# Minibinder substitutions against an Aquimarina DUF4251 domain-containing protein

Target, a DUF4251 domain-containing protein from Aquimarina: MNYLFKLLIISSFIGVVSCKSSEVTNQKKADQFVKLQELIESKSYQIDINAIYPFNTAATTQVLNNILFQTGNSAARIDVRGNGNYIKISDDKVKANLAFFGERQISGNYGRTDGGIQLDDSVQKYTVTKNDKKKTLSIKFNANDGIENFSVTIIASINMRVSIGVNSSHLNRISYDGTIETLEEGFNDL

Starting binder: QLHDSEQDRKIKESLQKLMREAQEKGKPHKVIFFFQNILRFLKKNGEPHLYRLVKEFYQEFLREIQ

All structures and effects on binding described here are computed, not measured.

## S14H/H29K/F34Y/R40K

The candidate S14H/H29K/F34Y/R40K ranks far worse than the starting design, which remains the incumbent. It has no reliable modelled pose. In the starting binder, Ser14 hydrogen-bonds to target Asn66, His29 lies against target Tyr110, and Arg40 forms a salt bridge with target Asp114. Binder Phe34 nestles among target Thr60, Val63, Leu64, Phe101 and Gly102. With all these changed together, no single substitution can be blamed.

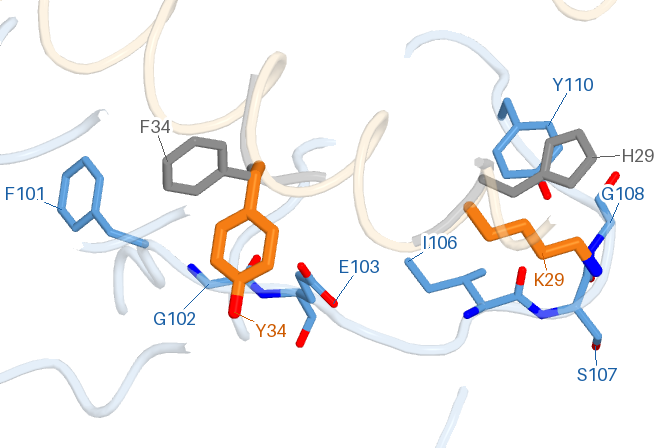
F34Y and H29K laid onto the earlier design's pose near target Phe101, Gly102 and Tyr110, with old side chains gray, new ones orange and target residues blue. The close-ups each come from a single predicted structure, whose polar contacts are dashed; some don't hold up in repeat predictions, and the text doesn't count them.

## F34H

F34H is strongly disfavored by the calculation. Binder His34, on helix 2, keeps most of the phenylalanine's neighbors and adds a hydrogen bond to the backbone of target Gly102, but loses target Val63. Binder Gln7 also loses its bond to the target Asn66 backbone. A polar ring is probably a poor match for this largely hydrophobic site.

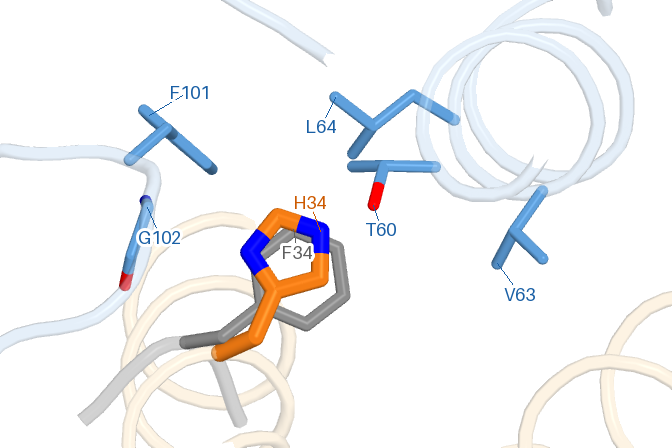
F34H with target Thr60, Val63, Leu64, Phe101 and Gly102.

## I11M/S14R/L18M/L42N

The predicted effect of I11M/S14R/L18M/L42N is strongly negative, and the model cannot place the binder with confidence. In the incumbent, Ile11, Ser14 and Leu18 line the face of helix 1 that meets the target helix from Ala59 to Ile67, and binder Leu42 also touches target Ile67. Longer side chains may crowd that face, and asparagine removes a nonpolar partner, but these effects cannot be separated.

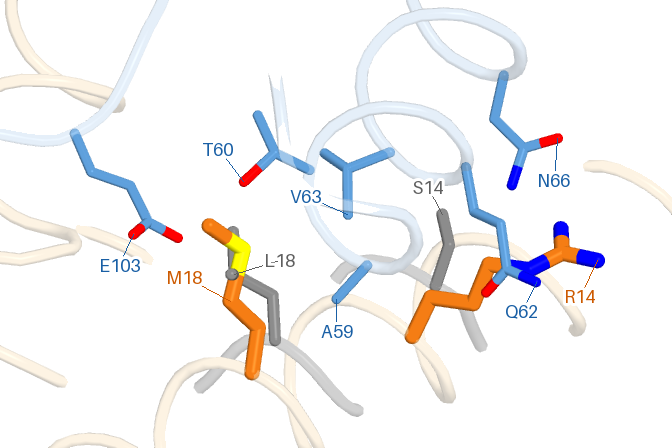
S14R and L18M with target Ala59, Gln62, Val63 and Asn66.

## L18K/E21F/N37W/I38F

L18K/E21F/N37W/I38F ranks far below the incumbent. No dependable pose emerges. The incumbent's Glu21 only grazes target Ala59, but its Asn37 hydrogen-bonds to the backbone of target Phe100 and Gly115, and its Ile38 fits against target Leu64, Ile67 and Phe101. Adjacent aromatic rings could overfill this region, while binder Lys18 would bring a charge toward target Val63.

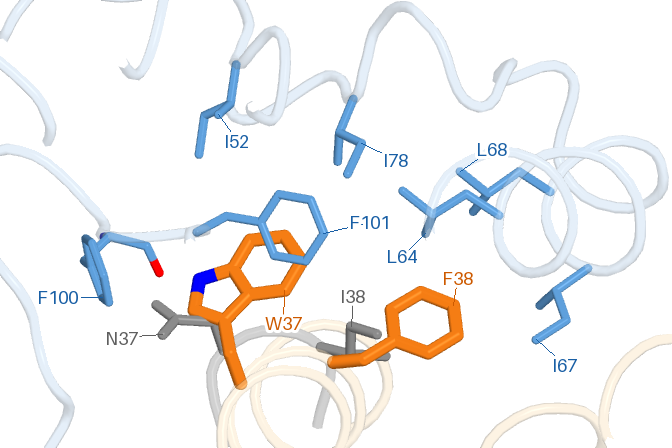
N37W and I38F with target Leu64, Ile67, Phe100 and Phe101.

## L18H

With L18H, the binder ranks worse. Histidine at this helix 1 position still reaches target Thr60 and Val63, but no longer Ala59. Elsewhere, binder Lys10 loses its backbone hydrogen bond to target Asn66, binder Ser14 leaves target Gln62, and binder Phe34 leaves target Phe101. Leucine's nonpolar branch seems to seat the helix better than a flat, polar ring does.

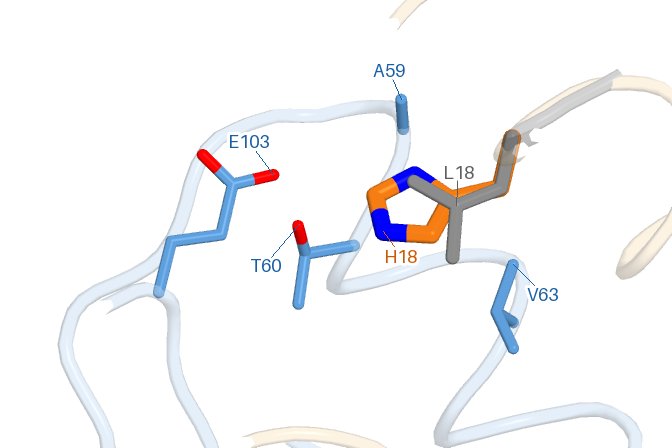
L18H with target Ala59, Thr60 and Val63.

## N37Q

N37Q is favored by the calculation and becomes the incumbent. Binder Gln37 keeps the hydrogen bond to the backbone of target Phe100 and exchanges the one to Gly115 for one to Asp114. Its packing now extends beyond target Phe100 and Phe101 to Ala99, Gly115 and Gly116. The extra methylene plausibly lets the amide bridge these target loops more snugly. Nearby, binder Phe33 shifts from target Phe100 to Thr113.

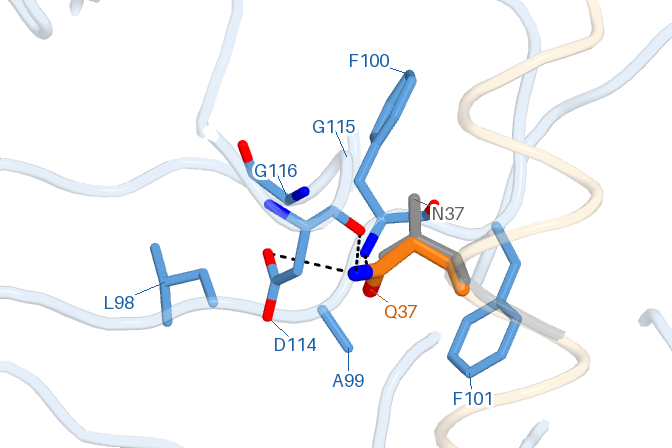
N37Q with target Ala99, Phe100, Phe101, Asp114 and Gly115.

## Q7Y/I11L/L18K/Q37Y

The calculation strongly disfavors Q7Y/I11L/L18K/Q37Y. Its pose is too uncertain to read contacts from. The tyrosines replace binder amides that bond to the target backbone, Gln7 at Asn66 and Gln37 at Phe100 and Asp114. The other substitutions alter the nonpolar face of helix 1 opposite target Val63 and Ile67. Any of these changes could contribute.

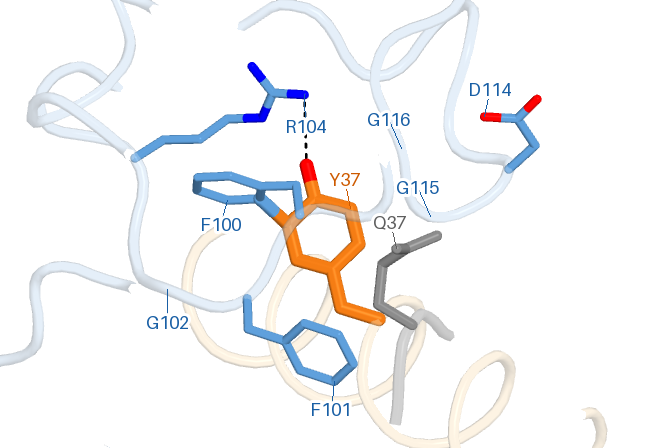
Q37Y with target Phe100, Phe101, Asp114 and Gly115.

## F34T

F34T has a large negative predicted effect. Binder Thr34 hydrogen-bonds to the backbone of target Gly102, but all the packing the phenylalanine supplied is gone. Threonine is probably too small and polar to fill the space between the target helix and the loop carrying Phe101. As with histidine, the added bond does not appear to compensate.

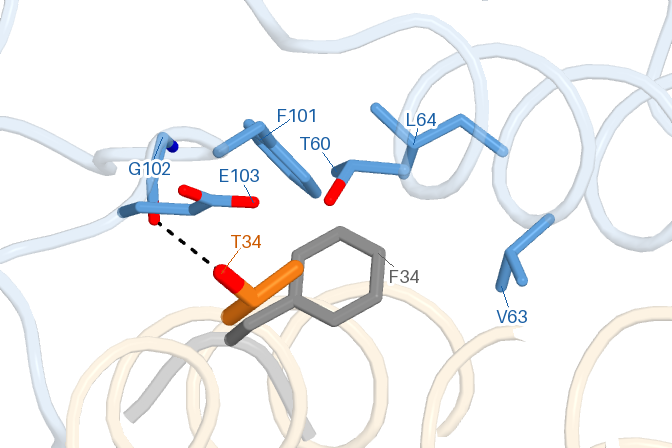
F34T with target Thr60, Val63, Leu64, Phe101 and Gly102.

## Q1S/F34L/F41W/L50K

Q1S/F34L/F41W/L50K ranks better, and the whole set carries forward as the new incumbent. Binder Trp41, on helix 2, retains the phenylalanine's contacts with target Leu68, Ile78 and Phe101, gives up Val80, and reaches Thr71 and Asn73. It also hydrogen-bonds to the backbone of target Asp79, using an indole NH that phenylalanine lacks.

On helix 3, binder Leu50 rested against target Gln70, whereas Lys50 lies along target Ile67 and bonds to the backbone of Ile67 and Phe69. Binder Leu34 stays nonpolar and keeps target Thr60, Phe101 and Gly102, though not Val63 or Leu64. Binder position 1 has no lasting contact in either form. The new backbone bonds are a plausible source of the gain, but no substitution is tested alone.

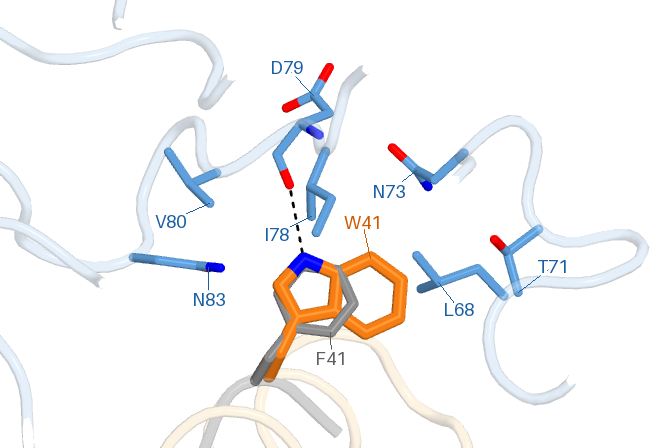
F41W with target Leu68, Thr71, Asn73, Ile78 and Asp79.

## Q36K

Q36K leaves the ranking essentially unchanged and is not kept. Binder Lys36 touches target Asp114 as the glutamine does, and adds a hydrogen bond to the backbone of target Tyr110. No salt bridge appears despite the neighboring acid. The new bond may be worth little because it requires pinning down a flexible side chain.

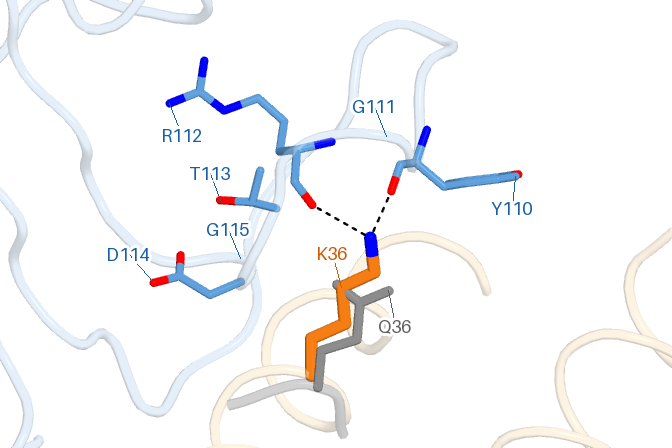
Q36K with target Tyr110, Thr113 and Asp114.

## I38V

The predicted effect of I38V is about neutral, so the incumbent stands. Binder Ile38 contacts target Leu64 and Ile67, while Val38 contacts Ile67 and Phe101. Both side chains are nonpolar and β-branched, and the site seems to accommodate one methylene fewer.

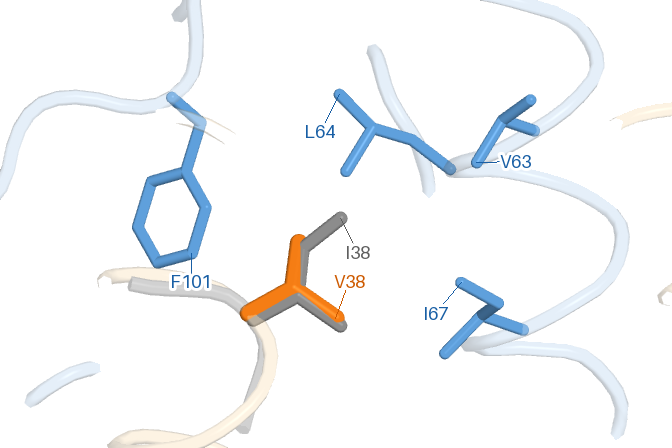
I38V with target Leu64, Ile67 and Phe101.

## I11L

I11L ranks far worse. Binder Leu11 meets target Asn66 and Ile67 just as isoleucine does, so its own contacts do not explain the drop. The losses lie elsewhere: binder Gln7 no longer bonds to the target Asn66 backbone, binder Lys30 loses packing against target Arg104, and binder Trp41 leaves target Asn73. Moving the side-chain branch may shift how the binder sits.

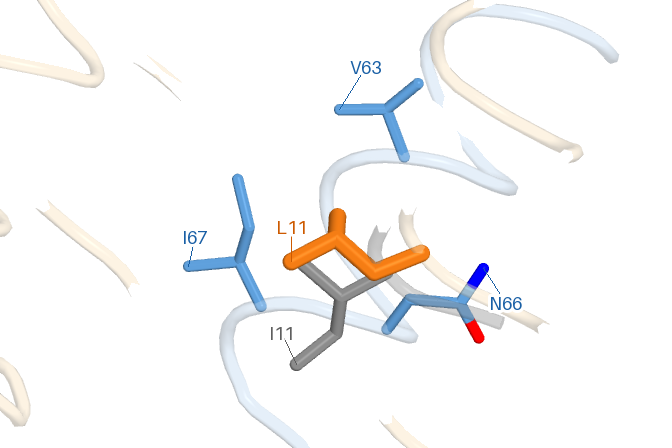
I11L with target Val63, Asn66 and Ile67.

## F33L

F33L is neither favored nor disfavored, and the incumbent keeps Phe33. Binder Leu33 preserves contact with target Ile106 and Gly115 and adds Arg104, Tyr110 and Thr113, while binder Lys30 stops packing against target Arg104. This part of helix 2 apparently does not need an aromatic ring, and the wider reach brings no predicted benefit.

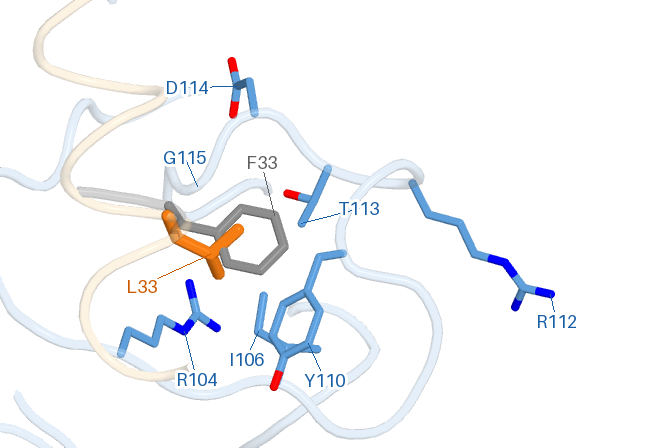
F33L with target Arg104, Ile106, Tyr110, Thr113 and Gly115.

## S14D/L18Y/Q36A/I38K

The calculation ranks S14D/L18Y/Q36A/I38K much worse. It finds no credible docked arrangement. Binder Asp14 and Lys38 would put charges where the incumbent fits against target Val63, Leu64 and Ile67, and burying unpaired charges is usually costly. Binder Tyr18 adds bulk near target Ala59, and binder Ala36 shortens the side chain facing target Asp114. Their individual shares are unknown.

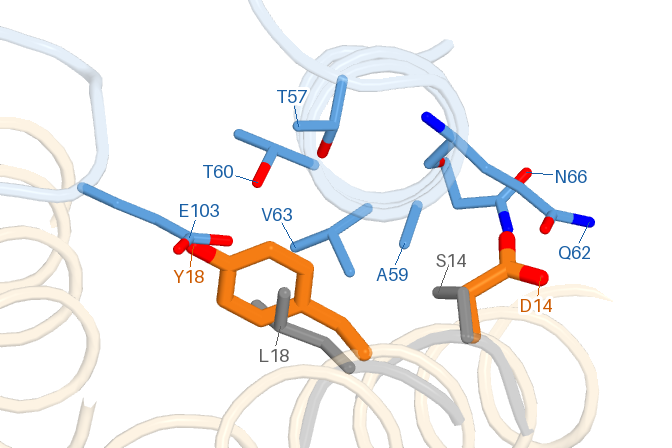
L18Y and S14D laid onto the earlier design's pose near target Ala59, Gln62, Val63 and Asn66.

## Q7K/I11F/Q36K/K44R

For Q7K/I11F/Q36K/K44R, the predicted effect is large and negative. Binder Lys7 loses the glutamine's bond to target Asn66 and its contact with Phe69, and merely brushes Gln70. Binder Phe11 still meets target Asn66 and Ile67, but binder Lys10 loses its bond to Asn66 and binder Ser14 stops packing against target Gln62 and Val63.

On helix 2, binder Lys36 gains hydrogen bonds to the backbone of target Tyr110 and Thr113, and binder Arg44 gains one to that of target Asn83. Since Q36K alone is neutral and the lost contacts cluster on helix 1, Q7K and I11F are the likelier causes.

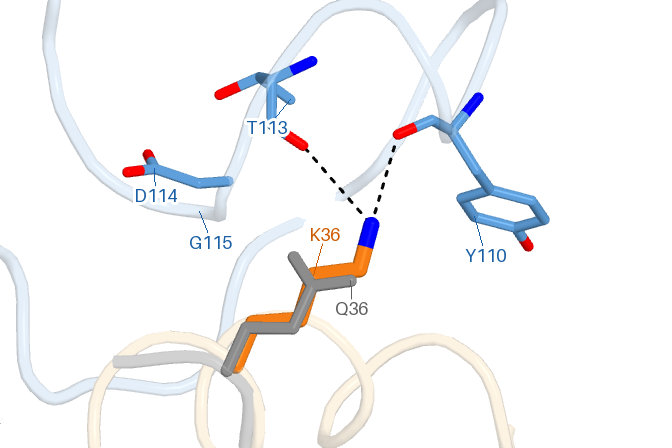
Q36K with target Tyr110, Thr113 and Asp114.

## H3Q/S14T/V31S/Q37F

H3Q/S14T/V31S/Q37F is heavily disfavored. Its position on the target is unresolved. In the incumbent, His3 contacts target Phe69 and Gln70, Ser14 sits by target Gln62, Val63 and Asn66, and Val31 touches target Glu103. Phenylalanine at binder position 37 cannot make the glutamine's hydrogen bonds, a plausible cost that cannot be separated from the other substitutions.

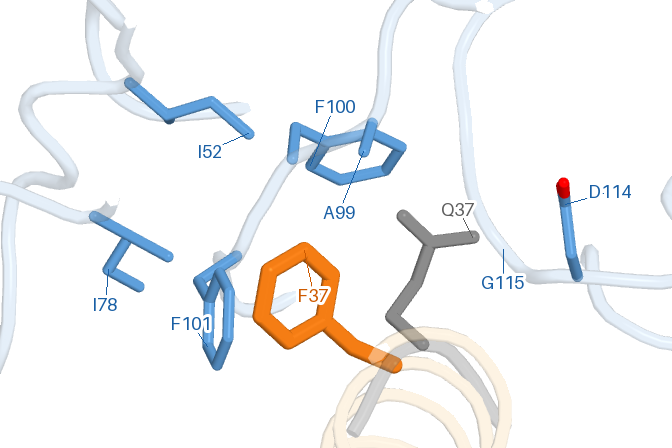
Q37F with target Ala99, Phe100, Phe101 and Asp114.

## K44A

K44A ranks about level with the incumbent and is not adopted. Binder Lys44, late in helix 2, leans on target Asn83, which alanine scarcely reaches. That contact therefore seems to add little to predicted binding.

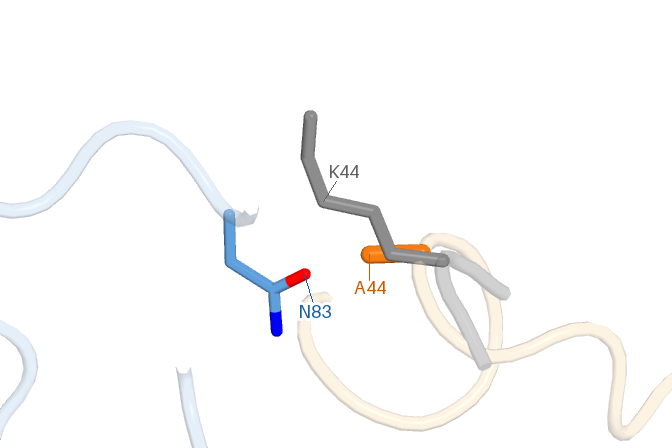
K44A with target Asn83.

## The best design and what the target wants

The best design carries Q1S/F34L/N37Q/F41W/L50K. It ranks far better than the starting binder, and its interface is predicted with confidence.

Final binder: SLHDSEQDRKIKESLQKLMREAQEKGKPHKVIFLFQQILRWLKKNGEPHKYRLVKEFYQEFLREIQ

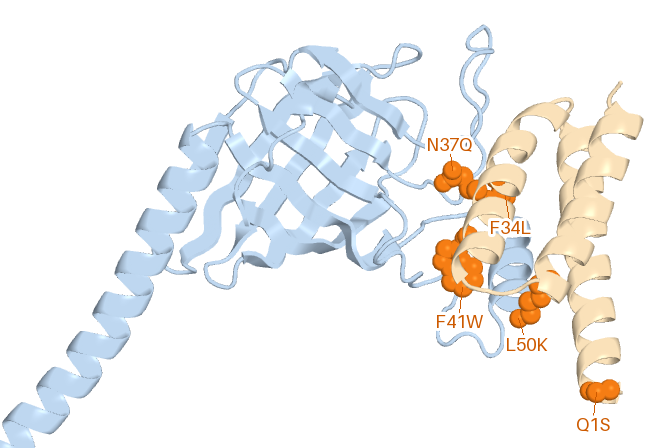
The final complex, with the target pale blue, the binder pale orange and side chains that differ from the start as orange spheres.

Along the target helix from Ala59 to Leu68, the predictions favor keeping binder Ile11 and Leu18, where even I11L and L18H rank worse. Hydrogen bonds from binder Gln7 and Lys10 to target Asn66 also look worth preserving, as their loss repeatedly accompanies a worse ranking. Small Ser14 is the cautious choice between Ile11 and Leu18, although its replacements appear only in combinations.

Around target Phe101, the predictions favor a sizeable nonpolar side chain, Phe or Leu, at binder position 34, and Gln at 37 to bond with the target loops' backbone. Binder Trp41 and Lys50 reach further backbone partners at target Asp79, Ile67 and Phe69, and are supported as part of a combined change. There is latitude elsewhere on the binder: Phe or Leu at 33, Gln or Lys at 36, Ile or Val at 38, and Lys or Ala at 44.

The calculation disfavors polar His or Thr at binder position 34, even when they add a hydrogen bond. Aromatic rings at binder position 37 and charges at 14, 18 or 38 also look best avoided, though that evidence comes only from candidates with several substitutions.